A design review of a nanobody against a bacterial RelE/ParE-family toxin

The target is a bacterial toxin of the RelE/ParE family, the toxin half of a type II toxin-antitoxin system. The sequence used here may be one domain of a longer protein.

Target sequence: MTIRFIDEALEEFLDAISYYEEAGSGLGERFQNEVDRCVSSIAARPEIYRIRSGTHRRINLRMFPYYIPYVIKNEILWVLAVAHSSRRPSYWISRRKPVD

The site combines two kinds of surface. One is the edge of a strand near the start of the chain, Thr2 to Phe5, which offers backbone groups for hydrogen bonding along with the side chains of Ile3, Arg4 and Phe5. The other is a pair of helices. The first carries Leu10, Phe13, Leu14 and Ile17, a greasy stripe flanked by the acids Glu11 and Glu22. The second carries Glu29, Gln32, Asn33, Val35, Asp36, Val39 and Ser40, a mix of acidic, polar and greasy groups.

The binder is a nanobody, numbered here sequentially along its chain rather than by an antibody scheme.

Starting design: QVQLAESGGGLVQPGGSLRLSCSASGGTSGIVVYGWYRQAPGKQRELVASILTYIPGATNYADSVKGRFTISRDNVEKRVYLEMNNLKPEDTAVYYCNARTSKEDYWGQGTQVTVSS

Predicted starting complex, target first:
């Protein structure tokens, strides 16, 4: 399954990596690895997640105060945000329309 | 510190194919995103395709090249490729390899692609 970060999610990802690199040596890499683990597990096993097309879900990172809202449509995993848990809930909801 | 070198450009007929290659050397740790950009004369540089280093299934394409171009990465050889199929005259441009860290962009010198009968 193809994974696609929408532009806003990619910038949030880069910003978080920068933040953690400054906070401690190796934390930026750990952040990247955890995001990869989360999204790749969904993309490799879509039958386990049983996600209807166009219905959004989220996955929490275990070691960082972030979550990843996503949708699966046409065999594409769309990452809508790399969202810090302290931000206003669902601030990314309008980003669901990339397929329109 | 990071050095990028493109190759594989050239002259090709419409409907033809080319494979661009970008080699990365120097301090390549910390690169999060590789990309191919292009710039035609008198136009702004635009993204063609990108791929994440740590999430290799995460790719993006410009709408104008979707289905025709494929970006891929060889981590062993430290190379990024752009397979370009069904080339059109509007694909004529200088193609640049790009590497992004969380803080900086690095650019190659560019390779010319010309699609003409």

In the starting model, Val32 and Val33 of CDR1 sat on the greasy stripe of the first helix. In CDR2, Leu52 and Ile55 reached Phe5 and Phe13, while Gly57 and Thr59 paired backbone to backbone with the target's Ile3. In CDR3, Arg100 and Lys103 formed salt bridges with Glu11 and Glu22, and Ser102 lay against Ile17 and Ser18. Everything reported below, structures and outcomes alike, was computed from predicted complexes and their interfaces; nothing was measured in a laboratory.

Trial 1 made two mutations in CDR3, R100N and K103N. Arg100 had been paired with the target's Glu11 and Lys103 with Glu22, so both positively charged side chains became neutral, shorter ones. Predicted binding was greatly reduced compared with the starting design, which was kept. The variant could not be placed on the target with confidence, so its new contacts cannot be read. The likely reason is the loss of both charge pairs, since asparagine is polar but cannot replace a positive charge beside an acid.

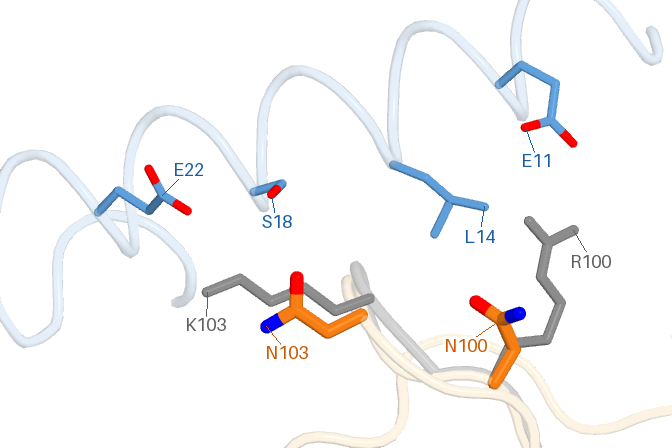
R100N and K103N, with the old side chains in gray, the new ones in orange and the target's Glu11, Leu14, Ser18 and Glu22 in blue, laid onto the earlier design's pose. Dashes in these pictures mark polar contacts in a single prediction; the discussion ignores those that don't recur across predictions.

Trial 2 combined G30L in CDR1 with Y54K in CDR2. Gly30 had no steady contact with the target, and Tyr54 rested against Gln32 on the second helix. The pair was favored by the calculation, and this variant became the best design so far. Leu30 still had no steady contact, while Lys54 kept its place against Gln32 and added a salt bridge with Glu29. That new charge pair probably accounts for the gain, although the two mutations were not tested separately.

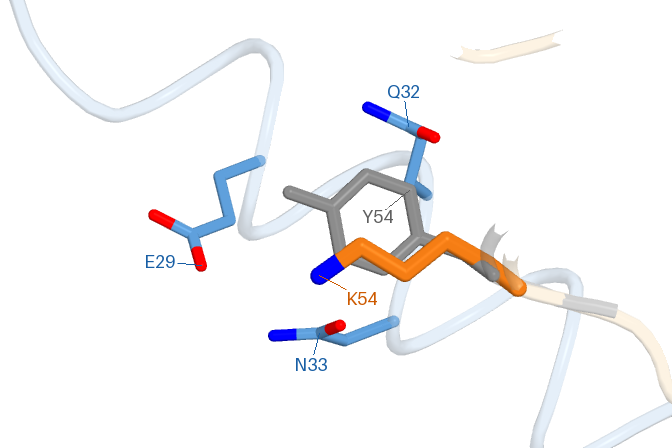
Y54K in CDR2, near the target's Glu29, Gln32 and Asn33.

Trial 3 placed a larger, aromatic side chain in the middle of CDR2 with I55F. Ile55 had been nestled among Ile3, Phe5, Phe13 and Asp36, between the strand and the two helices. The mutation was strongly disfavored by the calculation, and the best design so far stayed in place. Phe55 actually touched more of the target, adding Val35 and Val39, but Lys54 lost its salt bridge with Glu29 and Gly57 lost its backbone pairing with Ile3. The bulkier ring may fit only at the expense of its neighbors.

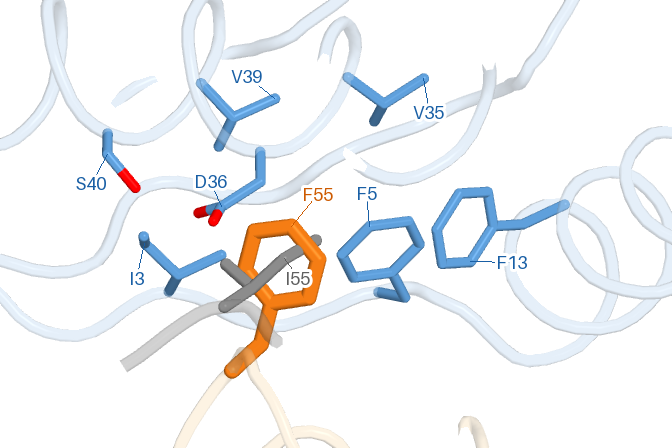
I55F in CDR2, with the target's Ile3, Phe5, Phe13, Val35, Asp36, Val39 and Ser40.

Trial 4 returned to the same position with I55D, together with V32L in CDR1. Val32 had been in contact with Phe13, Leu14, Ile17 and Gln32 on the target, and Ile55 sat in the pocket just described. Predicted binding fell by a large margin, and the variant was not carried forward. The model gave no reliable placement for it, so neither new side chain can be assigned contacts. A negative charge among greasy residues and close to the target's own Asp36 is a plausible cause, but the share due to V32L is unknown.

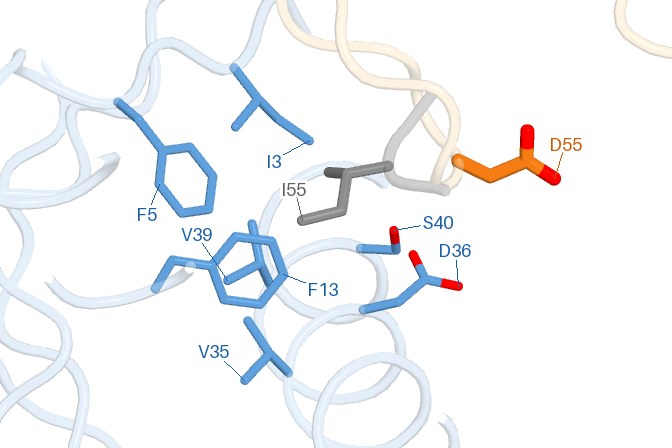
I55D, laid onto the earlier design's pose, with the target's Ile3, Phe5, Phe13, Val35, Asp36, Val39 and Ser40.

Trial 5 removed the side chain at that position altogether, with I55G as the only mutation. The isoleucine it replaced was the one filling the space between Ile3, Phe5, Phe13 and Asp36. This too was expected to be a much weaker binder than the best design so far, which remained the reference. Gly55 made only slight contact with Asp36 and Ser40, and the neighboring Gly57 lost its backbone bond with Ile3. The simplest reading is that the greasy contact made by isoleucine was lost and nothing took its place.

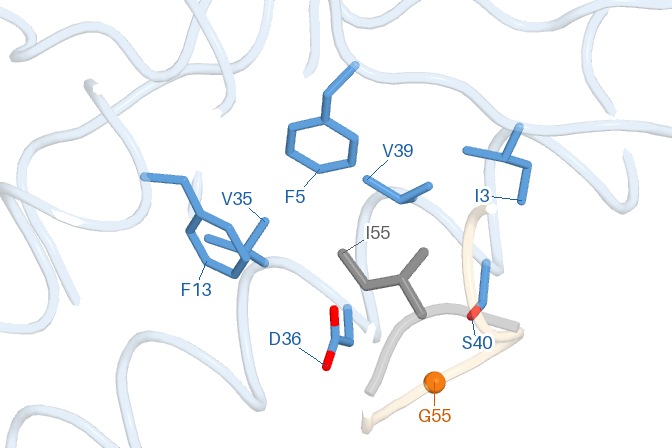
I55G in CDR2, with the target's Ile3, Phe5, Phe13, Val35, Asp36, Val39 and Ser40.

Trial 6 tested CDR3 position 100 by itself, with R100L. Arg100 held a salt bridge with Glu11, and Leu14 lies close by on the same helix. The change was predicted to diminish binding, and the earlier design was retained. Leu100 only grazed Leu14, and the side chain of Asn60 also lost its hydrogen bond to the backbone of Phe5. A slight greasy contact seems a poor exchange for a charge pair.

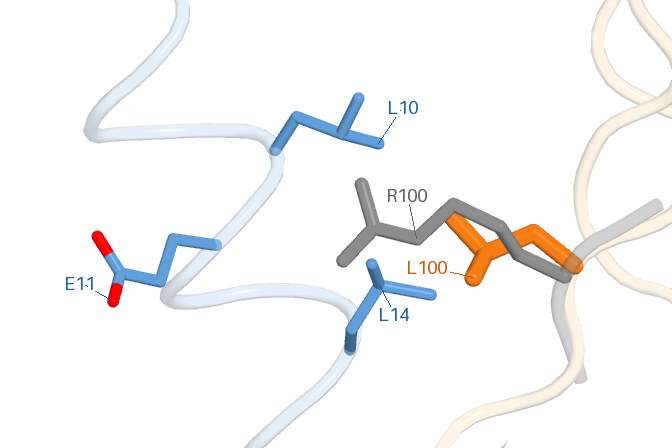
R100L in CDR3, with the target's Leu10, Glu11 and Leu14.

Trial 7 paired the same R100L with T59Q in CDR2. Thr59 shared a backbone pairing with Ile3 and made a further hydrogen bond from its own backbone to Arg4; Arg100 was again the partner of Glu11. Predicted binding was greatly reduced, and the best design so far did not change. Gln59 made only weak contact with Ile3 and Arg4, its backbone bonds gone, although Leu100 now rested properly on Leu14. Because R100L alone cost less, T59Q probably added to the damage, perhaps through the lost strand pairing.

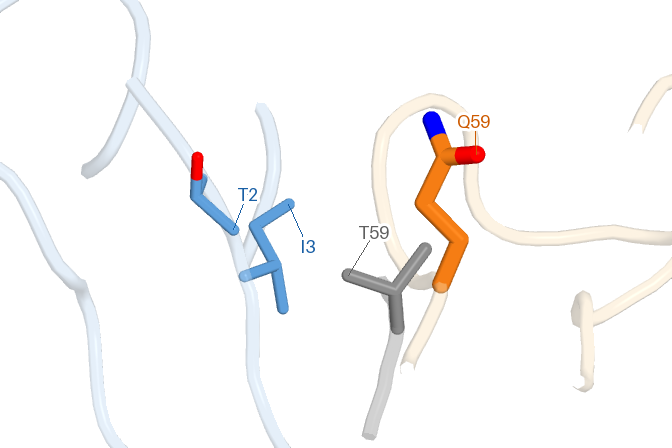
T59Q in CDR2, beside the target's Thr2 and Ile3.

Trial 8 put an aromatic residue at the same CDR3 position, with R100Y. The arginine's salt bridge with Glu11 was once more the contact at stake. Predicted binding was reduced, so the variant was set aside. Tyr100 brushed Leu14 and Ser18, and Val32 lost its contact with Leu14. There were gains elsewhere, including a hydrogen bond from the backbone of Ser102 to Ser18, but they did not make up the difference. Tyrosine is large and partly polar, yet it carries no positive charge to offer Glu11.

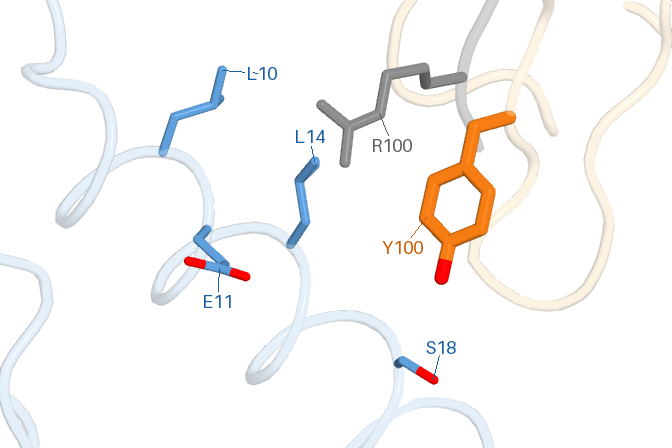
R100Y in CDR3, with the target's Leu10, Glu11, Leu14 and Ser18.

Trial 9 enlarged two small greasy residues at once, with V32F in CDR1 and A58L in CDR2. Val32 lay against Phe13, Leu14, Ile17 and Gln32, and Ala58 against Ile3 on the strand. The calculation disfavored the pair heavily, and neither mutation was kept. No trustworthy position on the target emerged for the variant. Extra bulk at closely packed positions may be the problem, but the trial cannot say which of the two mattered more.

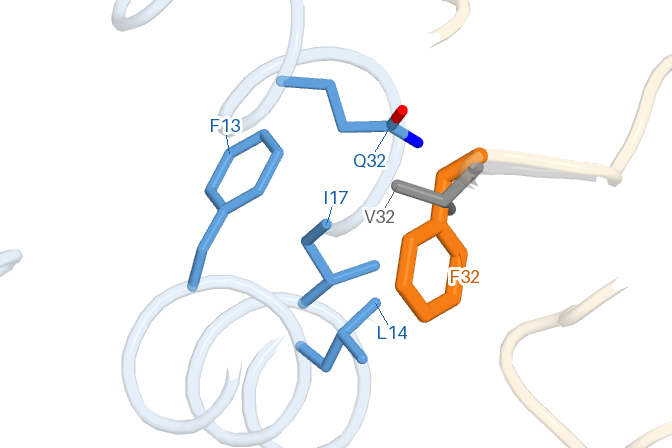
V32F in CDR1, laid onto the earlier design's pose, with the target's Phe13, Leu14, Ile17 and Gln32.

Trial 10 went the other way at position 58, with A58G alone. The methyl group of Ala58 had been resting on Ile3. The result was expected to be a weaker binder, and alanine stayed. Gly58 made only faint contact with Ile3, and Leu52 no longer reached Phe13. Even one methyl group appears to be useful against this part of the strand.

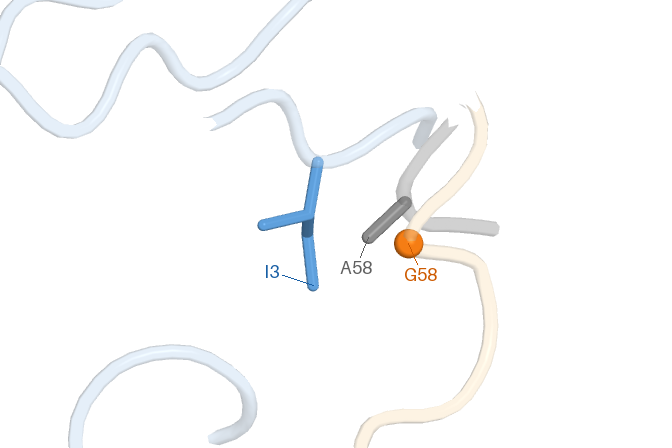
A58G in CDR2, beside the target's Ile3.

Trial 11 exchanged a rigid residue for a small polar one in CDR2, with P56S. Pro56 had only light contact with Ile3, Asp36 and Ser40. Predicted binding was essentially unchanged, and the best design so far was kept. Ser56 formed a hydrogen bond with Ser40, and Lys54 picked up one with Asn33. Against that, Lys54 lost its salt bridge with Glu29, and Gly57 its backbone pairing with Ile3. These gains and losses may roughly cancel.

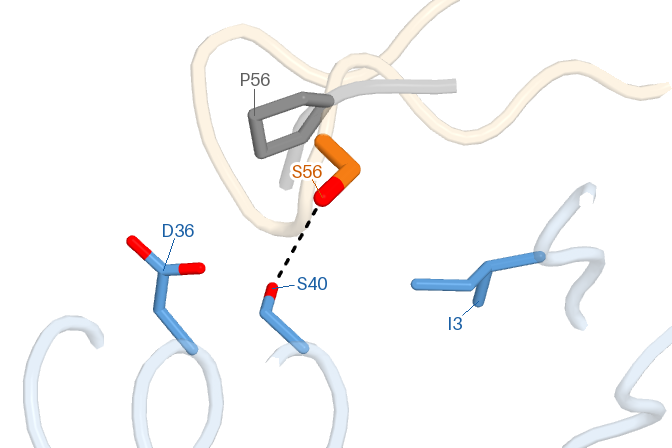
P56S in CDR2, with the target's Ile3, Asp36 and Ser40.

Trial 12 introduced two histidines, L52H in CDR2 and R100H in CDR3. Leu52 touched Phe5 and Phe13, and Arg100 was bonded to Glu11. Predicted binding dropped sharply, and the design was not adopted. His52 still lay against both phenylalanines, while His100 moved onto Leu14 and gave up the salt bridge. The missing charge pair is the clearest loss, though a more polar side chain at position 52 may also have contributed.

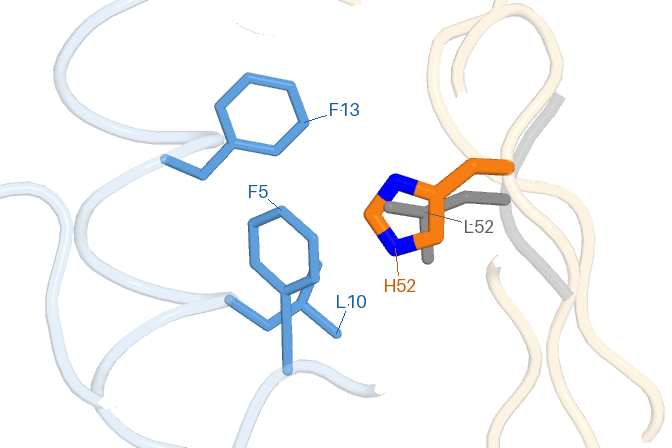
L52H in CDR2, with the target's Phe5, Leu10 and Phe13.

Trial 13 joined V33T in CDR1 with G57D in CDR2. Val33 made light contact with Leu10 and Leu14, and Gly57 was paired with Ile3 through its backbone. The calculation saw no real difference from the best design so far, which therefore stood. Thr33 kept only a light touch on Leu10. Asp57 preserved the backbone pairing and its side chain added contact with Ile3, but Asn60 lost its bond to the backbone of Phe5. The changes were small and mixed, in keeping with the flat result.

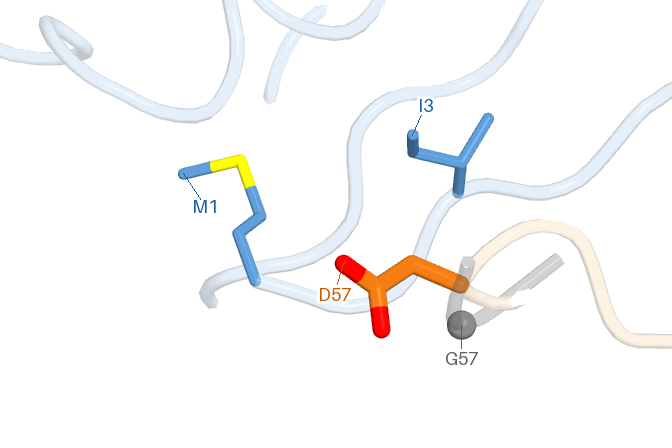
G57D in CDR2, with the target's Met1 and Ile3.

Trial 14 made a single mutation at the same CDR2 position, G57N. As before, glycine's role there was its backbone pairing with Ile3. This time predicted binding was improved, and the variant became the best design so far. Asn57 kept the backbone pairing, and the side chain of Asn60 switched its hydrogen bond from the backbone of Phe5 to Arg4. Those contacts do not fully explain the gain; they show only that a polar side chain fits here without disturbing the strand pairing.

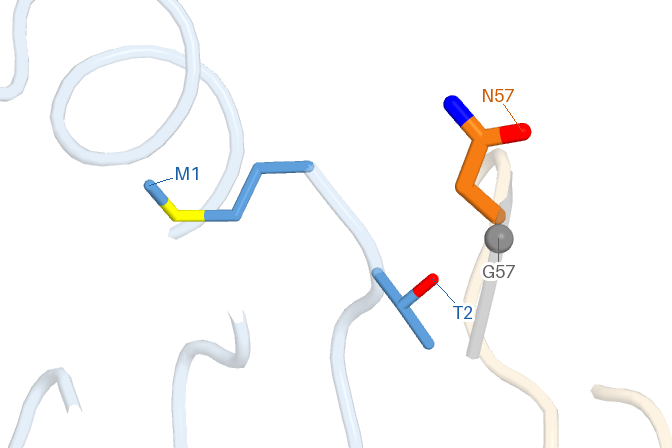
G57N in CDR2, near the target's Met1 and Thr2.

Trial 15 changed CDR3 twice on this new background, with R100N and S102Y. Arg100 was bonded to Glu11, and Ser102 rested on Ile17 and Ser18. Predicted binding was reduced, and the design from trial 14 was kept. Tyr102 held the serine's contacts and added Glu21, but Asn100 only skimmed Leu14, and Lys103 lost its salt bridge with Glu22. The larger contact from tyrosine apparently did not repay two lost charge pairs.

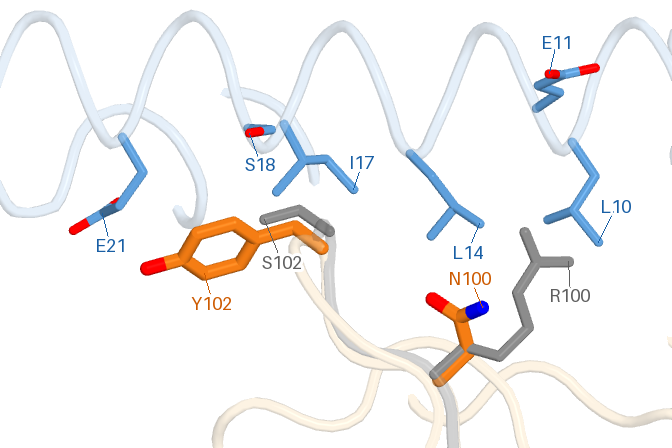
R100N and S102Y in CDR3, with the target's Leu10, Glu11, Leu14, Ile17, Ser18 and Glu21.

Trial 16 combined L52I with P56S, both in CDR2. Leu52 was in contact with Phe5 and Phe13, and Pro56 made light contact with Ile3, Asp36 and Ser40. The pair was predicted to boost binding, and it replaced the best design so far. Ile52 held on to Phe5 but exchanged Phe13 for Leu10, the backbone of Ser56 formed a hydrogen bond with Asp36, and Ile55 gained contact with Val35. P56S had made no difference alone on an earlier background, so L52I or the combination may matter more, but no trial separated them.

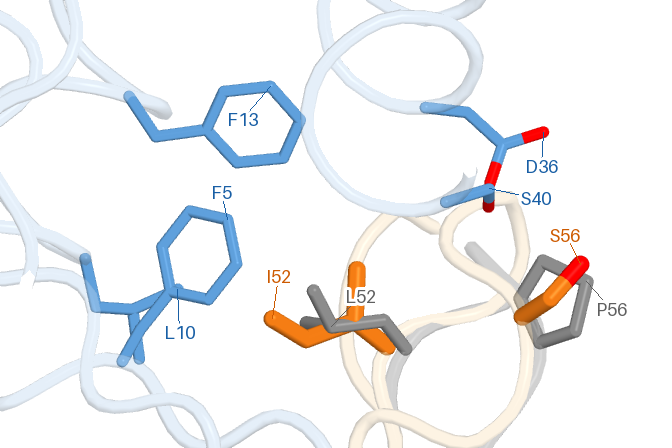
L52I and P56S in CDR2, with the target's Phe5, Leu10, Phe13, Asp36 and Ser40.

The design from trial 16 was the best overall, and its predicted binding was far stronger than that of the starting design. It carries G30L, L52I, Y54K, P56S and G57N.

Final design: QVQLAESGGGLVQPGGSLRLSCSASGGTSLIVVYGWYRQAPGKQRELVASIITKISNATNYADSVKGRFTISRDNVEKRVYLEMNNLKPEDTAVYYCNARTSKEDYWGQGTQVTVSS

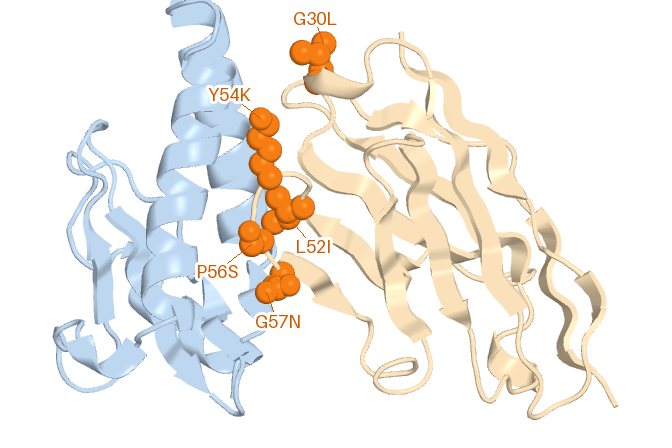
The whole final complex, with the target in pale blue, the binder in pale orange and the side chains that differ from the starting design shown as orange spheres.

What the predictions favor for this target is a greasy center, paired strands and positive charges at the rim. At the center, position 55 calls for a medium-sized greasy side chain: isoleucine held up, while phenylalanine and glycine were each strongly disfavored alone, and aspartate fared no better alongside V32L. Position 52 seems to suit isoleucine, though that gain came together with P56S. Valine is the safer choice at position 32, since leucine and phenylalanine appeared only in pairs that did badly. Alanine suits position 58, where glycine was worse and leucine was tried only with V32F.

Along the strand, the backbone pairing of positions 57 and 59 with Ile3 is worth protecting. Asparagine at 57 was favored, and threonine at 59 looks better than glutamine, though that comparison also involved R100L.

At the rim, the acids call for positive partners. Arg100 opposite Glu11 is the most consistent lesson: asparagine, leucine, tyrosine and histidine all lost the salt bridge, and every design carrying one of them was predicted to bind less well, including leucine and tyrosine tested alone. Lys103 opposite Glu22 probably matters too, but it was never changed by itself. Lys54 near Glu29 is a promising addition that arrived together with G30L. One loose end is the binder's Lys66, which sits close to the target's Arg4 with the same charge and was never varied.

The things to avoid are neutral replacements for Arg100, and extra bulk, missing bulk or negative charge at position 55. More contact is not a reliable guide by itself, because Phe55 and Tyr102 both touched more of the target in designs that were predicted to bind less well.